A glutamate on a surface loop stands in the middle of this site, with acidic residues to one side and a patch of cysteines and asparagines to the other. The target is an RlpA-like double-psi beta-barrel domain-containing protein from Pentapetalae, and the binder is a helical minibinder of 75 residues. Every structure and outcome here comes from prediction, and no binding has been measured.

Target sequence: MKWSSVEAQTCNPSGKIRGKNAPPRQCNKENDSDCCVDGKLYPTYKCSPPVSSHTKATLTINSFEKGGDGGAPSECDNKYHPDNTHVVALSSGWFNNGGRCLNYITIYGNGKSVKAKVVDECDSTMGCDIDHDYQPPCPNNIVDASKAAWEALGVPESEWGGLDIYWSDA

Starting binder: LDELHQRALELARAELPPKMYYKFRKALEKYGGAMSPEDRARFEELAESGDAEAMYDFFMNFMFRKRAEEFAAAQ

The predicted pose of the binder on its target:
């Protein structure tokens, strides 16, 4: 068996967590937030798909500013980052316990590219609790990018929030 | 975790936003035992002062140094 025919190229869930409805005002879907659904099972991941010169991912959007979506300074440098800088958070497997911190990646999407600095983790290992705003664990294939990165790819603002992309280490 | 770490976690839970608390708890669990006596004394001073943000900033920057050392050693 090629167990692993899938081992380097397959990333299995590390477990599951059961969603709970957020307490009042703890998660608001109207502000583009996903909220955990009571009773729904969400997979967790300690790994991500293999990295290559064109790694497939989903681009999402986040603010890394103080008072923005993140709520805490970025893990790589303990700083907030302005919305006009090209910065990203990566799913836990690609974040690699900080191994990509402050390195650049190149994002390819919408027929364009942009270099962005890795500053934070999109936590795929936990979720659906107060510490994660009662949101699901991050999927294992996310590049969570600043507004400036979306603008540099030329994506119309009405289409921000989800885009199939490729990325590479820069 | 020792008594200092417990007091630090209590301060962090009480004073920091939940996401910062989570990052701090993970960092303390992994690197809390790696502080030098000098770093530990400074950390304790900050924890006793009640300035949760200063305590957080200090420990996270300590963690950043240790993580960088780990990745350099793995080269």
């Amino acid at each position: 068996m090629k167990w692993s025919s899938v081992e380097a190229q397959t990333c299995n869930p590390s477990g599951k967590i059961r969603g709970k409805n957020a307490p009042p005002r703890q998660c608001n879907k109207e502000n583009d937030s996903d909220c955990c659904v009571d009773g729904k099972l969400y997979p967790t991941y300690k790994c991500s798909p293999p990295v290559s010169s064109h790694t497939k991912a989903t681009l999402t959007i986040n603010s890394f500013e103080k008072g923005g979506d993140g709520g805490a300074p970025s893990e790589c440098d303990n700083k907030y980052h302005p919305d006009n800088t090209h910065v990203v958070a990566l799913s836990s497997g690609w974040f690699n316990n900080g191994g990509r911190c402050l390195n650049y990646i190149t994002i390819y999407g919408n027929g364009k590219s942009v270099k962005a600095k890795v500053v934070d983790e999109c936590d795929s290992t936990m979720g659906c609790d107060i510490d994660h705003d009662y949101q699901p664990p991050c999927p294992n294939n996310i590049v969570d990018a600043s507004k400036a990165a979306w603008e540099a790819l030329g994506v119309p603002e009405s289409e921000w929030g989800g885009l199939d992309i490729y990325w590479s280490d820069a | 975790l020792d008594e200092l770490h417990q007091r630090a976690l209590e301060l962090a839970r009480a004073e920091l936003p939940p996401k910062m608390y989570y990052k701090f708890r993970k960092a303390l669990e992994k690197y809390g035992g790696a502080m030098s006596p000098e770093d530990r004394a400074r950390f304790e001073e900050l924890a006793e002062s009640g300035d949760a943000e200063a305590m957080y900033d200090f420990f996270m920057n300590f963690m950043f140094r240790k993580r960088a050392e780990e990745f350099a050693a793995a080269q």

The central glutamate is target E75. In the starting design, binder helix 2 lies along the acidic side, where its K19, K23 and K26 form salt bridges with target D133, D120 and E121, respectively. Helix 4 covers the other side, reaching from target N78 past E75 to G98 and G99. Each variant carries one edit to the running best, which is initially the starting design. All edits are to the binder.

## Variant K30Q

K30Q replaces a helix 2 lysine that has no consistent contact with the target. In the model, binding moves neither clearly up nor down relative to the running best.

Q30 forms a hydrogen bond with target N97, while binder F71 loses contact with target G98. The gain and loss may offset each other, or an exposed hydrogen bond may be worth little because water can satisfy the same groups. The edit is not kept.

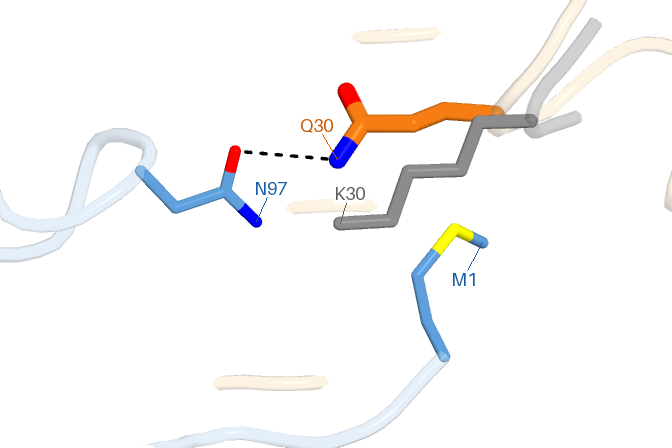
K30Q near target M1 and N97, with the old side chain in gray, the new one in orange and the target's residues in blue. These views use one predicted model apiece and draw its polar contacts as dashes; the text follows the consensus of the predictions, so the two can differ.

## Variant F71K

F71K changes a phenylalanine near the end of helix 4 that rests against target G98 and G99. Predicted affinity for the target is higher than that of the running best.

K71 donates hydrogen bonds to target N103 and the backbone of C101. Elsewhere, binder K26 gains a salt bridge with target E75 and binder Y56 a hydrogen bond with target N78, while binder R67 leaves target G98. A long side chain with a polar tip probably suits this edge of the site, where it can reach acceptors that a phenyl ring cannot use. F71K becomes the running best.

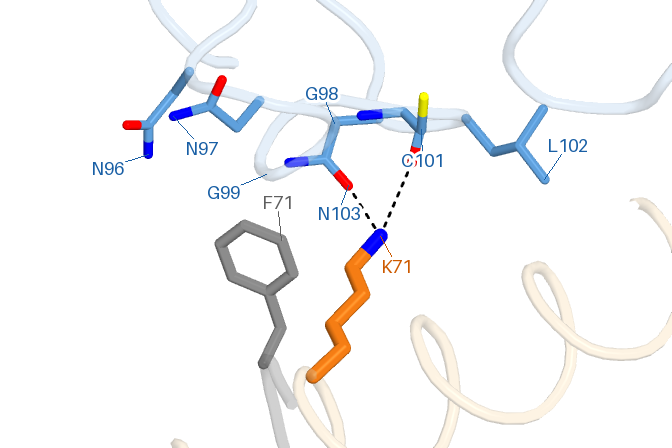
F71K beside target G98, G99, C101 and N103.

## Variant R67F

R67F removes the helix 4 arginine that forms a salt bridge with target E75. If this edit were made, binding would probably be compromised.

F67 lies against target C101, and binder F64 gains contact with target L102, but binder Y56 and F64 both lose their packing against target N78. In this setting, the new nonpolar contacts apparently do not repay the loss of the salt bridge and the looser fit around N78. The running best keeps R67.

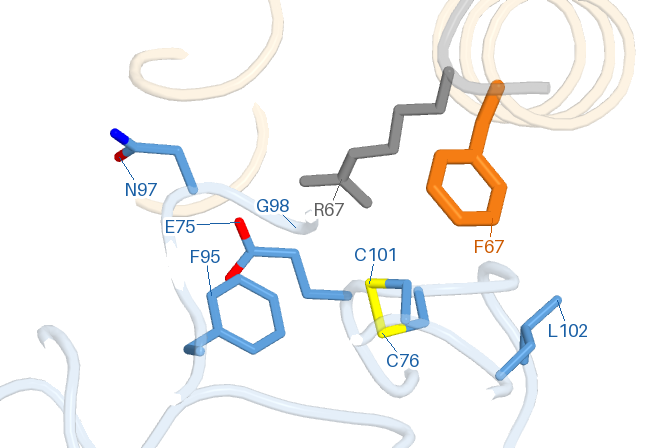
R67F among target E75, C76, G98 and C101.

## Variant F64H

F64H alters the helix 4 phenylalanine that covers target C76, D77 and N78. Modelled binding moves sharply downward from the running best.

The variant cannot be placed on the target with confidence, so its contacts cannot be interpreted. Histidine is also aromatic, but it is smaller and more polar, and the loop may need the broad hydrophobic face of phenylalanine. F64 stays.

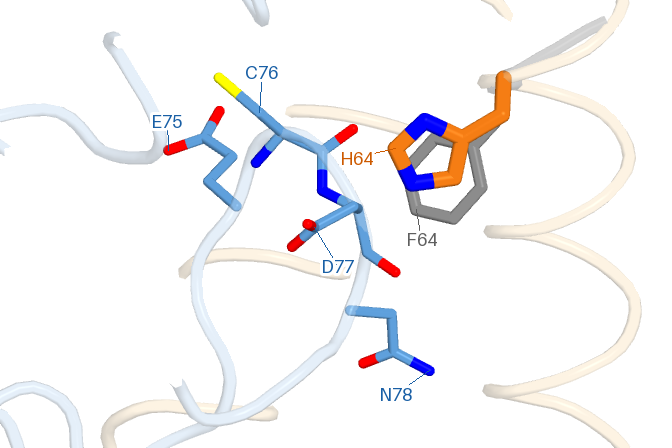
F64H laid onto the earlier design's pose, beside target E75, C76, D77 and N78.

## Variant R67K

R67K exchanges the arginine paired with target E75 for another positively charged residue. Predicted affinity is far lower than that of the running best.

No reliable binding arrangement emerges. Since the uncharged phenylalanine fares less badly here, charge alone cannot explain the preferences of this position. Arginine and phenylalanine both end in a broad, flat group, which may fit the target surface better than the narrow tip of lysine. The edit is discarded.

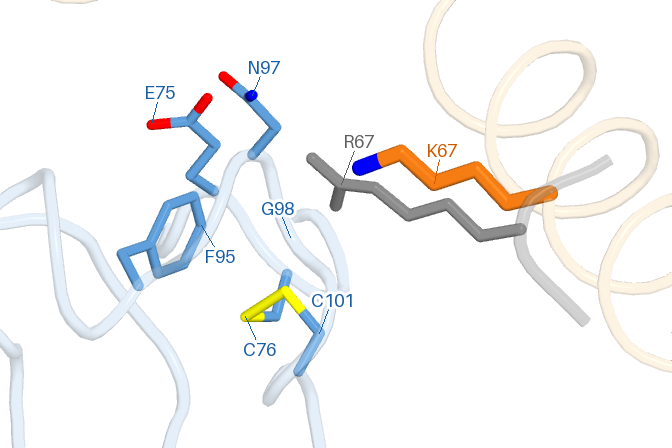
R67K near target E75, C76, G98 and C101.

## Variant K71G

K71G removes the side chain that hydrogen bonds to target N103 and the C101 backbone. With this edit, binding would probably be severely impaired.

The model finds no dependable position for the binder. Glycine offers neither the hydrogen bonds of lysine nor the packing surface of the original phenylalanine, and its flexibility may also fray the end of helix 4. K71 is retained.

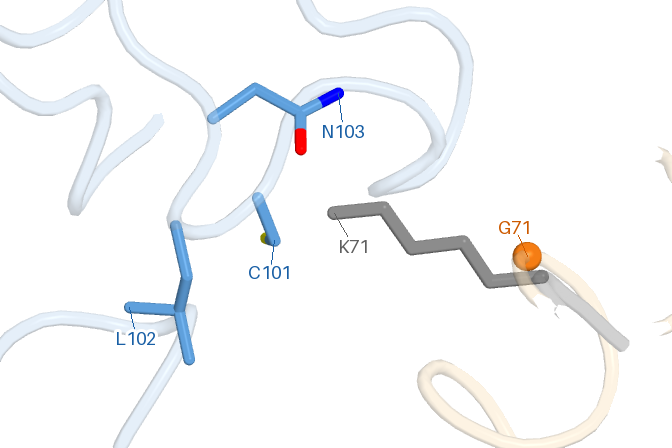
K71G beside target C101, L102 and N103.

## Variant M63Q

M63Q changes a helix 4 methionine that only grazes target E75. According to the model, binding moves upward relative to the running best.

Q63 likewise makes only slight contact with E75, and the differences appear elsewhere. Binder N61 gains a hydrogen bond to target N78 as Y56 lets go of it. Binder F64 meets target L102, binder P18 meets target D131, and binder K19 loses its hydrogen bond to the target G70 backbone.

An amide may be a better neighbor for a carboxylate than methionine is, and the binder may settle a little differently, but the local contacts do not explain the gain. The running best now carries M63Q+F71K.

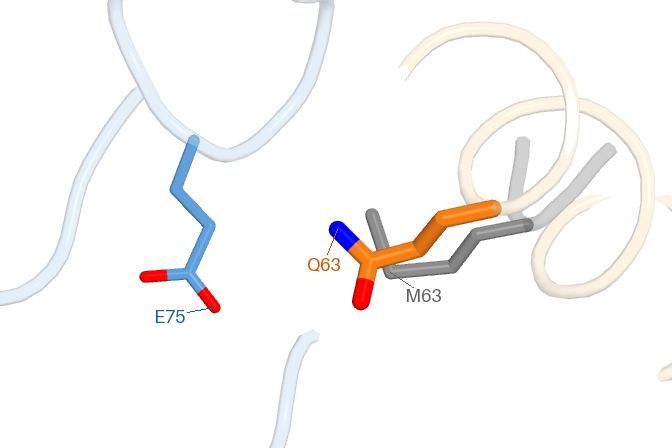
M63Q next to target E75.

## Variant K19E

K19E reverses a charge on helix 2, where the lysine forms a salt bridge with target D133, lies against H132 and D133, and hydrogen bonds to the D69 backbone. Expected affinity is much lower than that of the running best.

E19 touches target A72 and brings its negative charge close to D133. The hydrogen bond between binder N61 and target N78 also disappears. Replacing attraction with repulsion is the likely cause, compounded by the inability of a carboxylate to donate a hydrogen bond to a backbone carbonyl. K19 stays.

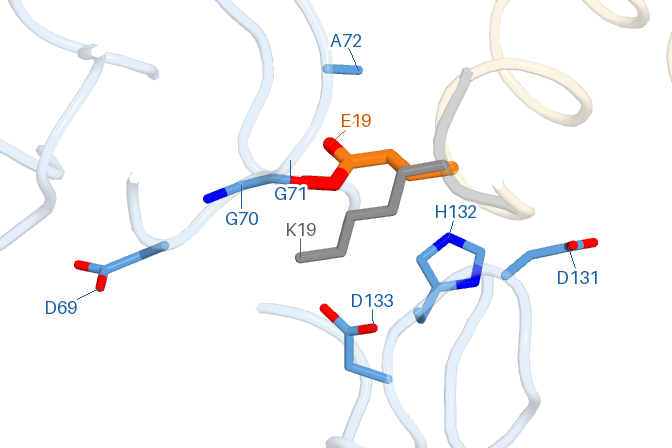
K19E among target D69, G70, A72, H132 and D133.

## Variant M60A

M60A shortens a helix 4 methionine that rests against target N78. If this edit were made, binding would probably be greatly weakened.

A60 scarcely reaches N78. Binder F64 picks up contact with N78 but gives up target L102, and binder R67 loses a hydrogen bond to the target E75 backbone. The methionine seems to fill space over the loop and help position its neighbors along the helix, which a methyl group cannot do. The edit is not carried forward.

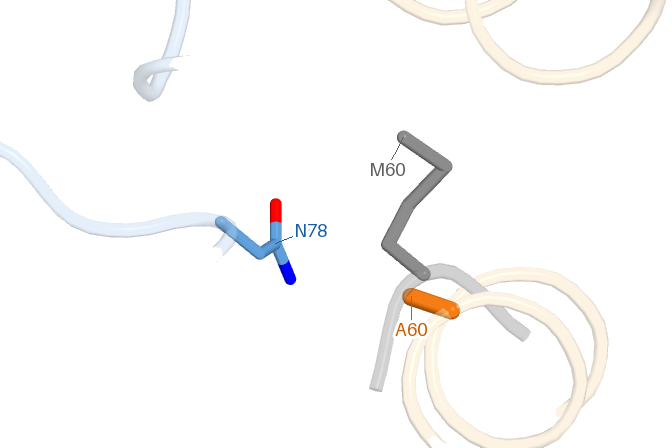
M60A beside target N78.

## Variant K26H

K26H replaces the helix 2 lysine that forms salt bridges with target E75 and E121. In the model, binding falls far below that of the running best.

The prediction yields no trustworthy complex. Histidine is shorter than lysine and mostly uncharged at neutral pH, so it probably can neither span the glutamates nor balance their charge. K26 is retained.

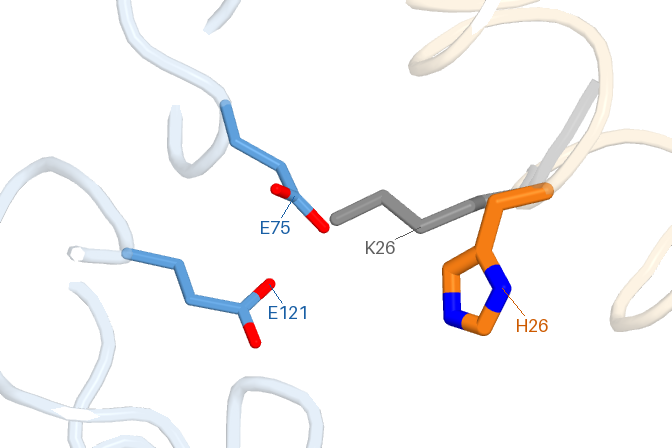
K26H laid onto the earlier design's pose, with target E75 and E121.

## Variant R67F with Q63

R67F is now made in a binder containing Q63. Here the arginine forms a salt bridge with target E75, hydrogen bonds to its backbone and lies against C101. Predicted affinity is higher than that of the running best.

F67 now nestles against target C76 and G98 as well as C101, and binder K19 regains its hydrogen bond to the target G70 backbone. Cysteine side chains and an exposed glycine backbone make a suitable bed for an aromatic ring.

The two R67F variants differ only at position 63, so that residue, one helical turn away, appears to decide the result. Perhaps Q63 lets the ring seat more fully, or offers E75 a polar neighbor once the arginine is gone. The running best becomes M63Q+R67F+F71K.

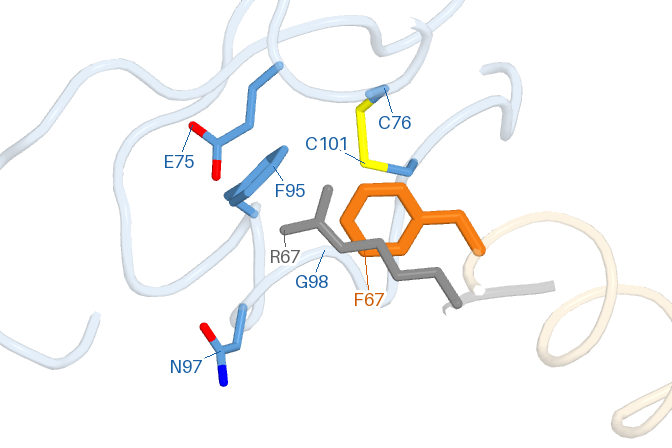
R67F in the Q63 binder, among target E75, C76, G98 and C101.

## Variant K23I

K23I changes a helix 2 lysine that runs along target A72 and E75, hydrogen bonds to the P73 backbone and forms a salt bridge with D120. With this edit, binding would probably be badly compromised.

The binder's placement becomes too uncertain to assign contacts. Isoleucine is short, branched and nonpolar, so it likely fits poorly along the loop and leaves D120 and the P73 carbonyl without their partner. The edit is dropped.

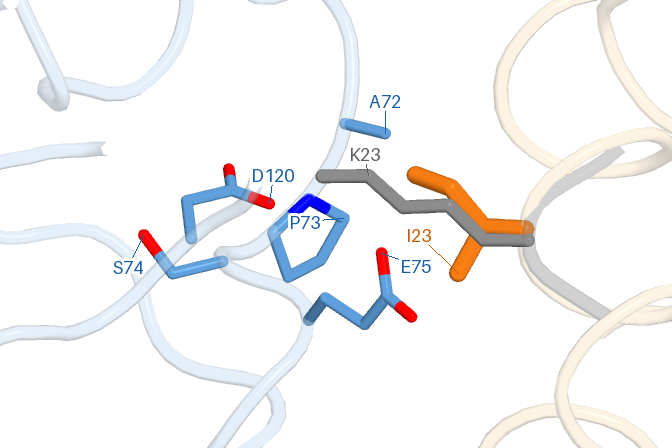
K23I laid onto the earlier design's pose, with target A72, P73, E75 and D120.

## Variant Y21E

Y21E replaces a helix 2 tyrosine that only brushes target D131. Modelled binding moves downward relative to the running best.

E21 places a negative charge near D131. Binder R13 loses its salt bridge to that aspartate and P18 its contact with it, although binder R25 forms a salt bridge in their place and binder K71 gains a hydrogen bond to the target L102 backbone. Repulsion probably outweighs these compensations, even at a position that contributes little direct contact. Y21 stays.

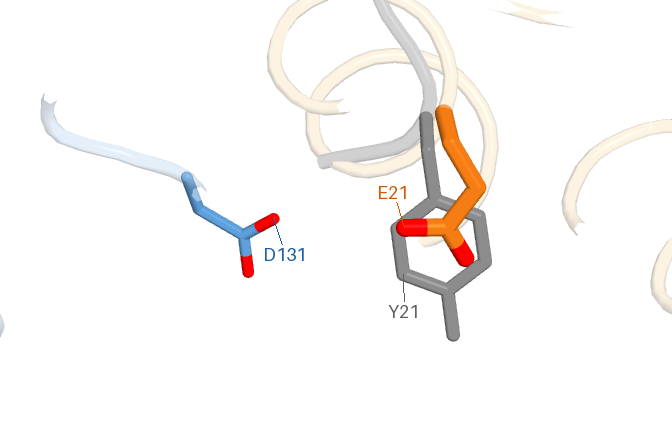
Y21E near target D131.

## Variant N61S

N61S shortens the helix 4 asparagine that hydrogen bonds to target N78. Computed affinity is far lower than that of the running best.

S61 makes no lasting contact with the target, while binder K71 gains a hydrogen bond to the target C101 backbone. Serine is probably too short to reach N78. Earlier designs manage without the N61 hydrogen bond, however, so its loss may not explain the whole decline. N61 is retained.

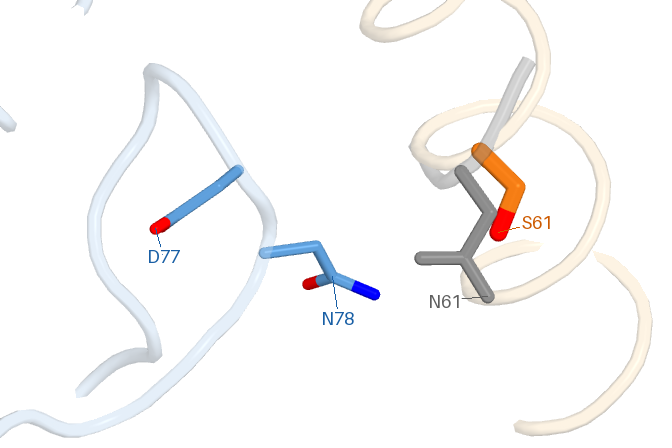
N61S beside target D77 and N78.

## Variant K23R

K23R keeps the positive charge at the position that contacts target A72, P73, E75 and D120. If this edit were made, binding would probably be much weaker.

R23 preserves the D120 salt bridge, the P73 backbone hydrogen bond and the contact with E75, but no longer lies against A72. Binder K19 shifts its packing from target D133 to A72, binder K26 loses its salt bridge with target E75, and binder N61 loses its hydrogen bond to target N78. The bulkier arginine appears to keep its polar partners at the expense of the surrounding fit. Together with K23I, this suggests that both the charge and the slender shape of lysine matter. K23 stays.

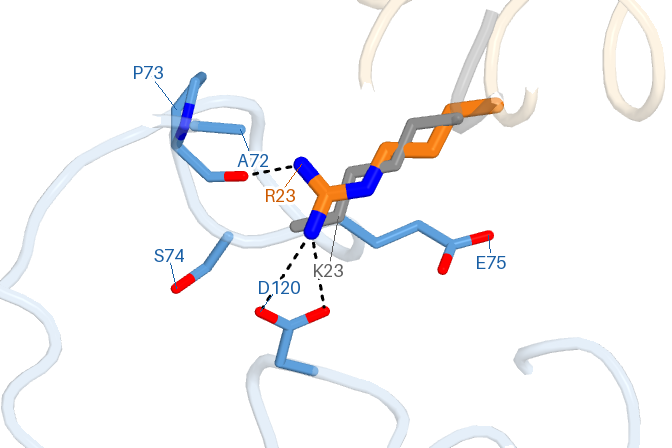
K23R among target A72, P73, E75 and D120.

## What the target favors

The best design overall carries M63Q+R67F+F71K. It is predicted to bind far better than the starting design, and its interface is modelled with confidence.

Final binder: LDELHQRALELARAELPPKMYYKFRKALEKYGGAMSPEDRARFEELAESGDAEAMYDFFMNFQFRKFAEEKAAAQ

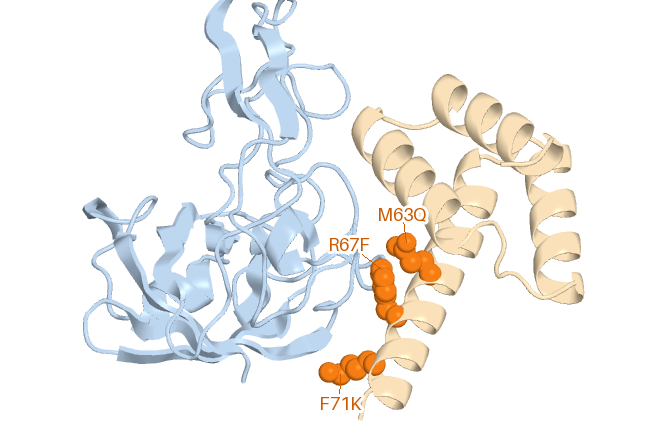
The whole final complex, with the target in pale blue, the binder in pale orange and the side chains that differ from the start as orange spheres.

On the acidic side of the site, the predictions favor long, positively charged side chains from helix 2. Binder K19 pairs with target D133, K23 with D120, and K26 with E75 and E121. Binder R13 adds a salt bridge to target D131 and binder Y22 a hydrogen bond to target D123, although neither position is varied here.

Along helix 4, they favor sizeable nonpolar side chains bordered by polar ones. Binder M60 covers target N78, F64 covers D77 and L102, and F67 covers C76, G98 and C101. Around these, binder D57 and N61 hydrogen bond to target N78, Q63 to the E75 backbone, and K71 to N103. Phenylalanine at position 67 is favored with Q63 but not with M63, so these positions are best considered together.

The predictions disfavor negative charge at binder positions 19 and 21, shortened side chains at 60, 61 and 71, and histidine at 26 or 64. They also caution against treating lysine and arginine as interchangeable: at both 23 and 67, the swap preserves charge yet sharply lowers predicted binding.